# Minibinder design against the META domain protein of Pseudoroseomonas cervicalis

Target sequence: MLGAGLLALLAGCASGSGDMASPLAGNWRLDSLGGVALRADGPRAASVEFGPQGRLMGSGGCNRLAGSYSQSGSSLTIGPVASTRMACPDPVATQNETAFLAALQAVASYRYEAGRLILLDARGQPLATLTGP

Starting binder: MEELIESEEEAIELSKEKLRELKENGASKEIYDAVKRLFLKDLKEMIREGYLEYGPPDLDVPTDDPVVLSIVEDMVSIFNRFRESRLRRQ

Here is the predicted structure of the unmutated complex.
């Protein structure tokens, strides 16, 4: 009867080591930090882009960010991040930017749910939820 | 005494010289690439988006190497000497 076996072998197709189509690729806009949704009418939304060759770039809302990341499966580590340091025009924007930068430095893994990228800390707790293009 | 930098093109060329100094003075590839992107890609965009009015920018680079930090400070000075020139012409 059947063999079952099975065949879940499909897959790992994802790849070479480098991801030919990394699920992180692209520019992700920050929707929430620590489960708190950010206001739509605040300063420019924070964002992060995971580029080729482990390049990270983005914006904290007021300031631009540049750095590195590494990924293996669902594990994600953000390396050193340089940023501009200008005063935000608005204290809420400053608080949001500071929290976003802290969240990026705490990332240990990620997952996708319903078209969103969720960044997780080392205990698997949500740090940030982001929307793709 | 700091001389102002009157043109965007001059600011970009001086910034490229400082990027070469970073590379020659042992900045890691991660630091060099990040600084290069912040200065070469974003300089025009920050000026055009009106960041000049937010106050003088600085750069937070995640290293404690004093030679690298000194070169980064020189790059920030180039930007601010150009920014000041543009504010005076307003």
């Amino acid at each position: 009867m059947l063999g079952a076996g099975l065949l879940a072998l499909l897959a790992g197709c994802a790849s070479g080591s480098g991801d030919m189509a990394s699920p992180l690729a692209g520019n992700w806009r920050l929707d929430s930090l620590g489960g708190v949704a950010l206001r739509a009418d605040g300063p420019r939304a924070a964002s992060v882009e995971f580029g080729p060759q482990g390049r990270l770039m983005g914006s904290g809302g007021c300031n631009r960010l540049a750095g590195s990341y590494s990924q293996s499966g669902s594990s994600l580590t953000i390396g050193p991040v340089a940023s501009t340091r200008m005063a935000c025009p608005d204290p809420v924007a400053t608080q949001n930017e500071t929290a976003f930068l802290a969240a990026l430095q705490a990332v240990a893994s990620y997952r996708y749910e319903a078209g969103r990228l969720i960044l997780l800390d080392a205990r698997g707790q949500p740090l940030a939820t982001l929307t793709g293009p | 005494m700091e001389e102002l930098i009157e043109s965007e093109e001059e600011a970009i060329e001086l910034s490229k010289e400082k990027l070469r100094e970073l590379k020659e003075n042992g900045a890691s590839k991660e630091i060099y690439d990040a600084v290069k992107r912040l200065f070469l890609k974003d300089l025009k965009e920050m000026i055009r988006e009106g960041y000049l009015e937010y106050g003088p920018p600085d750069l937070d680079v995640p290293t404690d190497d004093p030679v690298v930090l000194s070169i980064v400070e020189d790059m920030v000075s180039i930007f601010n000497r150009f920014r000041e020139s543009r504010l005076r012409r307003q």

All structures here were computed rather than measured, so every effect on binding is a prediction.

(1) The starting binder served as the first template, meaning the best design so far. The edit p.Leu59Val shortened a residue in the binder's strand that lay against target Thr84. The variant was predicted to bind more strongly than the template and replaced it. Val59 kept the contact, and binder Leu43 also reached Thr84. Valine's preference for strands may have steadied this segment.

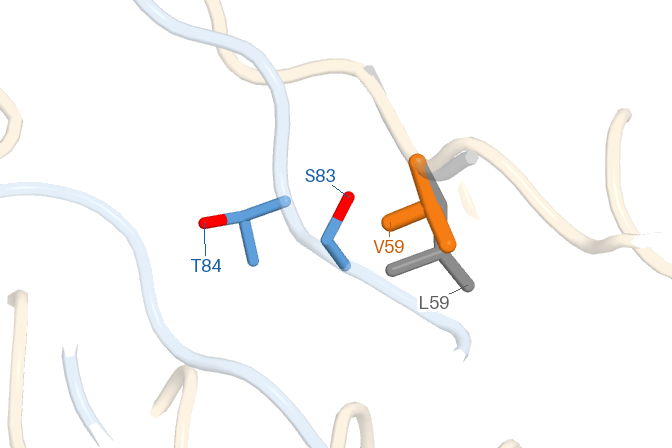
The p.Leu59Val site with target Ser83 and Thr84, showing the old side chain in gray, the new one in orange and target residues in blue. In every panel, a dashed line is a polar contact in that particular model; some don't hold up in repeat predictions, and the text doesn't count them.

(2) In helix 2, p.Asp42Ile replaced an aspartate that touched target Arg64 and formed a salt bridge with it. Set against the template, the variant was a weaker predicted binder and was dropped. Ile42 touched target Thr84 instead, while binder Leu43 lost that contact. The new nonpolar packing probably did not repay the loss of the charge pair.

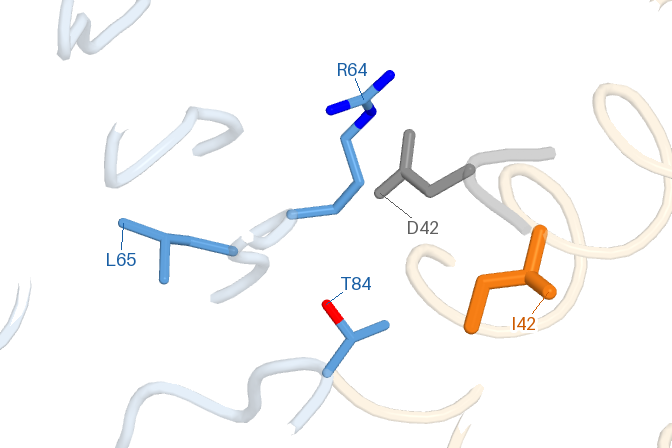
The p.Asp42Ile site with target Arg64, Leu65 and Thr84.

(3) This variant combined p.Asp58Glu, p.Asp60Glu and p.Pro62Asn, in and around the binder's strand. Asp58 had a backbone hydrogen bond and a salt bridge to target Arg85. Asp60 paired with the backbone of target Ser83 and touched Arg85, and Pro62 rested on target Pro80, Val81 and Ala82. For predicted binding, the combination was beneficial, and it became the template. Both glutamates kept the backbone bonds, with Glu60 now supplying the salt bridge. Asn62 added a backbone hydrogen bond to target Val81 and a hydrogen bond to target Gln105. Unlike proline, asparagine has a backbone NH to donate, which plausibly extended the strand pairing, though no single edit could be credited.

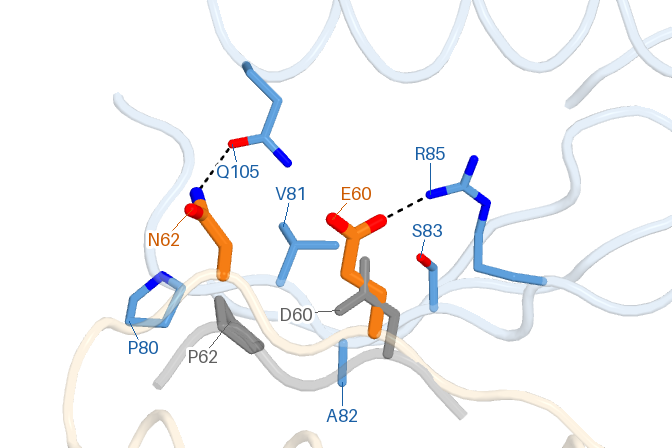
The p.Asp60Glu and p.Pro62Asn sites with target Val81, Ser83, Arg85 and Gln105.

(4) The edit p.Arg37Leu changed a helix 2 residue lying across target Met57 and Ala66. In the prediction it hurt binding badly, and the template stood. Leu37 touched target Arg55 and Met57, but neither it nor binder Ala34 reached Ala66. Arginine's length or polar tip may have mattered here.

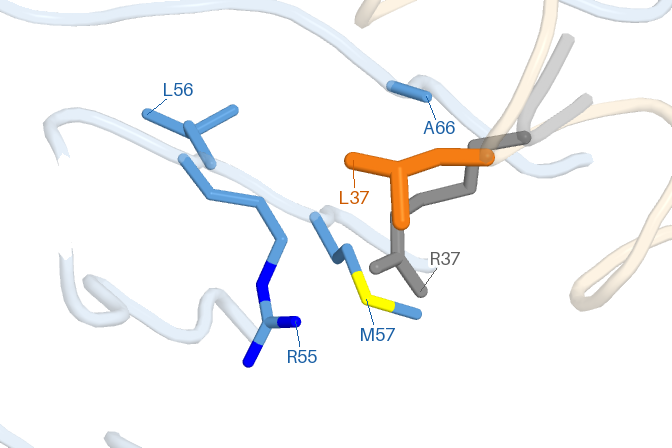
The p.Arg37Leu site with target Arg55, Leu56, Met57 and Ala66.

(5) One helical turn along, p.Lys41Glu reversed the charge of a residue with no steady hold on the target. Taken on its own, the edit strongly disfavored modelled binding and was discarded. Glu41 found no lasting partner either, and binder Leu38 lost its contact with target Leu65. The direct contacts did not explain so large an effect.

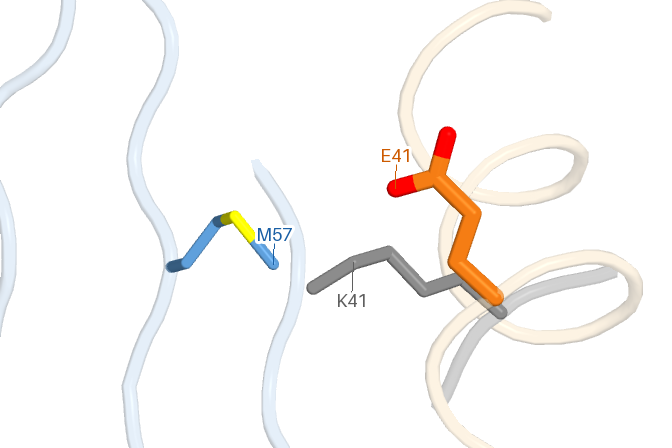
The p.Lys41Glu site with target Met57.

(6) Earlier in helix 2, p.Glu30Leu replaced a glutamate that touched target Ser68 and Pro80. The variant was computed to bind less strongly than the template and was set aside. Leu30 kept Ser68 but traded Pro80 for target Val81, and binder Ile31 also left Pro80. Uncovering that proline may have cost more than the leucine added.

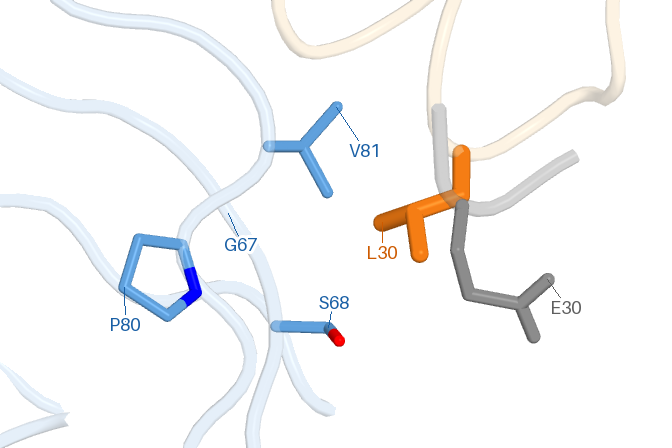
The p.Glu30Leu site with target Gly67, Ser68, Pro80 and Val81.

(7) The edits p.Pro57Asn, p.Glu58Asp and p.Glu60Lys came together. Pro57 grazed target Met86, while the glutamates paired with the target backbone and leaned on its Arg85, Glu60 through a salt bridge. Compared with the template, the variant was a far weaker predicted binder and was dropped. It could not be placed reliably on the target. Repulsion between binder Lys60 and target Arg85 was a plausible cause, but the edits were not separated.

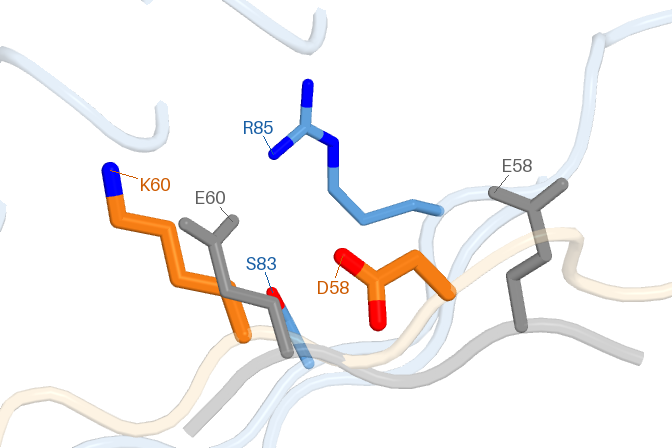
The p.Glu60Lys and p.Glu58Asp sites with target Ser83 and Arg85.

(8) Helix 2 received p.Arg37Gln, p.Glu45Arg and p.Met46Ala. Arg37 had touched target Met57 and Ala66, Glu45 had a salt bridge to target Arg64, and Met46 covered target Asn63, Arg64, Thr84 and Met86. As far as predicted binding went, the set was highly detrimental and was not kept. No dependable bound arrangement emerged. A positive charge facing target Arg64 and the loss of methionine's broad packing could both have contributed, as could the loss of binder Arg37.

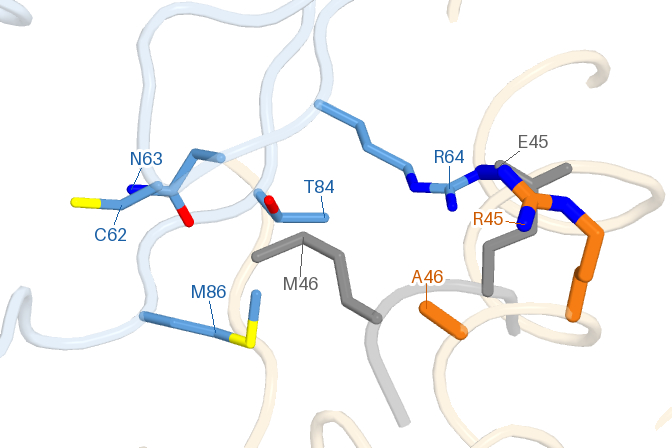
The p.Met46Ala and p.Glu45Arg sites with target Asn63, Arg64, Thr84 and Met86.

(9) The edit p.Asn62His replaced the loop residue that hydrogen-bonded to target Val81 and Gln105. It seemed to hurt modelled binding severely, so Asn62 stayed. The binder's position on the target became uncertain. Histidine also has a backbone NH, which suggested that asparagine's small polar side chain mattered too.

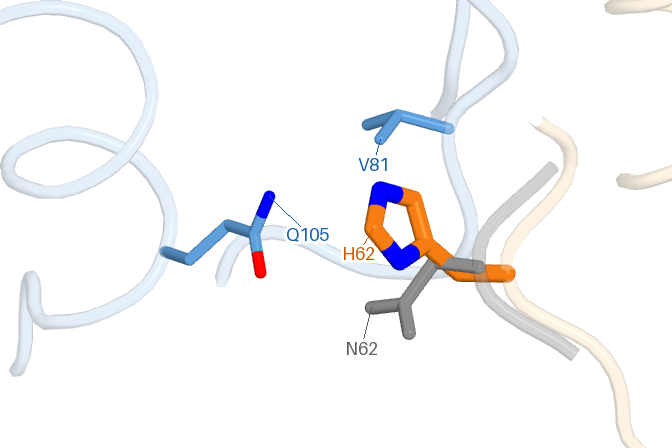
The p.Asn62His site with target Val81 and Gln105.

(10) In the loop after helix 2, p.Leu52Val trimmed a residue that only brushed target Met86. By itself, the edit disfavored predicted binding and was discarded. Val52 remained marginal, while binder Leu38 lost its packing against target Leu65, as did binder Glu58 against target Arg85. The local contact offered no explanation.

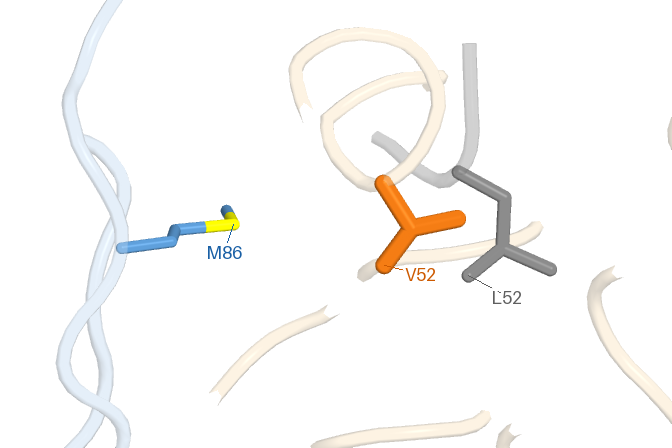
The p.Leu52Val site with target Met86.

(11) In the strand, p.Val61Ile enlarged a residue sitting against target Ala82. The variant was expected to bind much less strongly than the template and was set aside. Ile61 still touched Ala82, but binder Leu38, Met46 and Glu58 each lost some packing. The extra bulk may have shifted a snug strand, although similar losses accompanied milder outcomes.

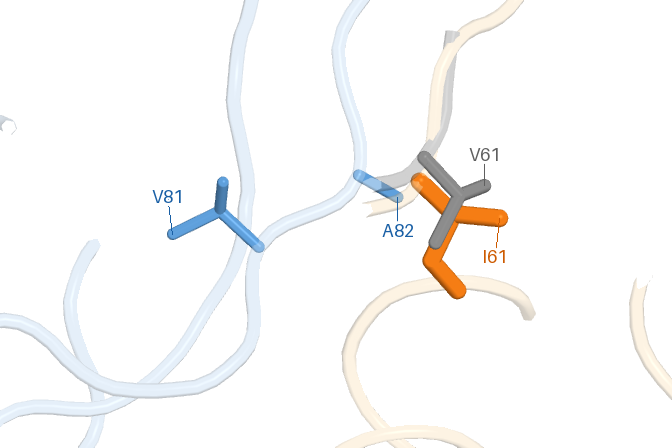
The p.Val61Ile site with target Val81 and Ala82.

(12) The edit p.Lys41Asn put a neutral residue in place of the helix 2 lysine that lacked a steady target contact. Set against the template, the variant was a weaker computed binder and was dropped. Asn41 likewise had no steady partner, and binder Arg37 moved from target Met57 toward target Arg55, Leu56 and Gly67. Since glutamate had cost more than asparagine, positive charge here may have helped, perhaps by balancing nearby binder acids.

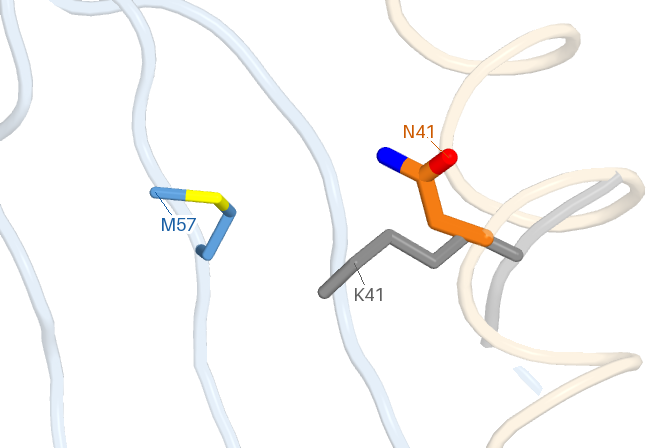
The p.Lys41Asn site with target Met57.

(13) This variant carried p.Leu22Ala, p.Leu38Ile and p.Tyr54Gly. Leu22 in helix 1 had no lasting target contact, Leu38 in helix 2 nestled among target Leu65, Ala82, Ser83 and Thr84, and loop residue Tyr54 lay on target Ala87 and Pro89. For predicted binding, the combination was very detrimental and was not kept. The complex could not be modelled with confidence. Altered branching at 38, loss of the aromatic ring or a loosened binder core could each have been responsible.

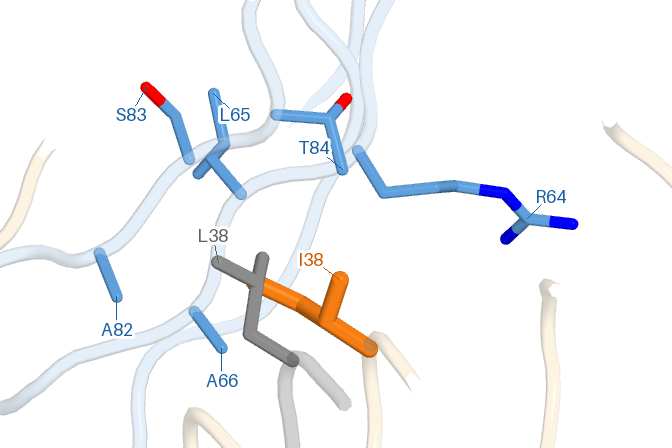
The p.Leu38Ile site with target Leu65, Ala82, Ser83 and Thr84.

(14) The edit p.Tyr32Thr changed a helix 2 residue that did not steadily engage the target. It was predicted to hurt binding, and the template stood. Thr32 also stayed off the interface, so any effect was probably indirect. A small, beta-branched residue may have supported the helix less well.

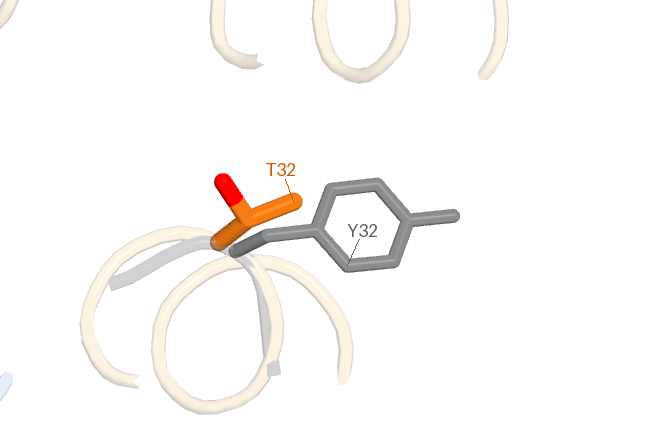
The p.Tyr32Thr site, with no target residue near enough to draw.

(15) The edits p.Glu45Gly, p.Tyr51Met and p.Glu58Lys were made together. Glu45 had formed a salt bridge with target Arg64, Tyr51 touched target Cys62, and Glu58 met target Arg85 through both packing and a backbone bond. Taken as a set, they disfavored computed binding and were discarded. Gly45 lost its contact, Met51 still touched Cys62, and Lys58 kept only the backbone bond. Removing acids beside target arginines was a likely cost, though no edit was isolated.

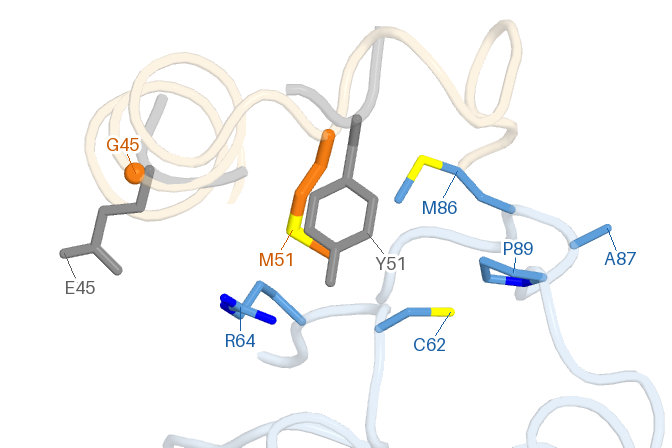
The p.Tyr51Met and p.Glu45Gly sites with target Cys62, Arg64, Met86 and Pro89.

(16) The edit p.Asp42Ile recurred, now on the template from variant 3, where Asp42 touched target Arg64. The variant was predicted to bind more strongly than the template and replaced it. Ile42 lay against both Arg64 and target Thr84, and binder Arg37 gained hydrogen bonds to the backbone of target Leu56 and Gly67. In variant 2 the same edit had broken a salt bridge and lost Arg64 altogether. Here there was no bridge to break, which may explain the reversal.

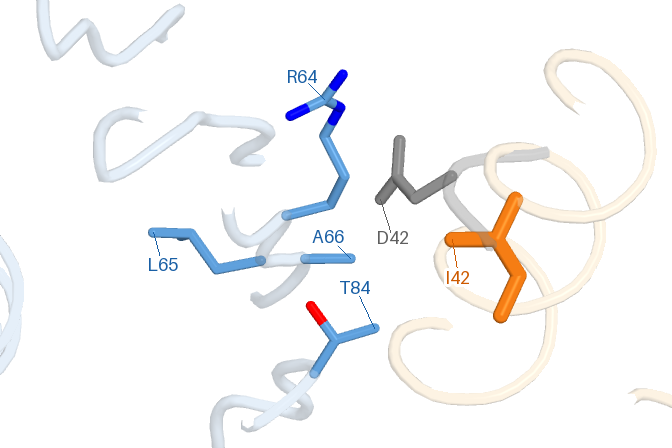
The p.Asp42Ile site with target Arg64, Leu65, Ala66 and Thr84.

Variant 16 was the best design overall, carrying p.Asp42Ile, p.Asp58Glu, p.Leu59Val, p.Asp60Glu and p.Pro62Asn. Its interface was modelled with confidence, and its predicted binding was far better than that of the starting binder.

Final binder: MEELIESEEEAIELSKEKLRELKENGASKEIYDAVKRLFLKILKEMIREGYLEYGPPEVEVNTDDPVVLSIVEDMVSIFNRFRESRLRRQ

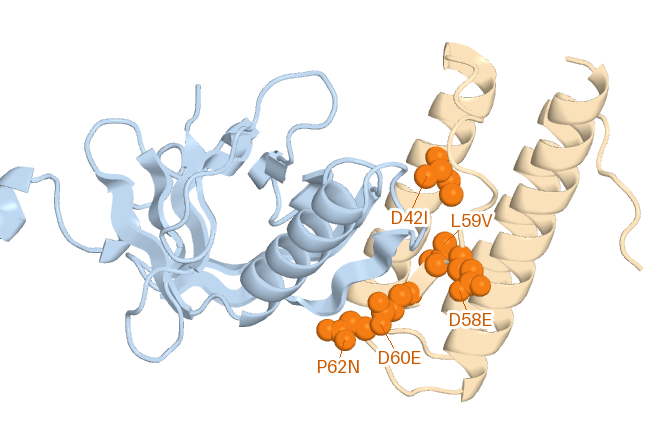
The final complex, with the target in pale blue, the binder in pale orange and side chains changed from the start as orange spheres.

The predictions favored a binder whose residues 58 to 62 paired with the backbone of target Val81, Ser83 and Arg85. That stretch did best with compact valines at 59 and 61, glutamates at 58 and 60 near Arg85, and asparagine at 62 reaching target Gln105. On helix 2, they favored nonpolar Leu38 and Ile42 over target Arg64 and Thr84, the isoleucine only where it displaced no salt bridge. They also favored keeping acidic Glu45 opposite target Arg64, long Arg37 beside target Met57, Glu30 at target Pro80 and aromatic Tyr54 on target Pro89, although binder positions 38, 45, 54, 58 and 60 were changed only in combinations. The models argued against extra bulk at 61, histidine at 62 and sets of edits that swapped acids for bases near the target's arginines. They also argued against replacing binder Tyr32, Lys41 or Leu52, however little these touched the target when edited.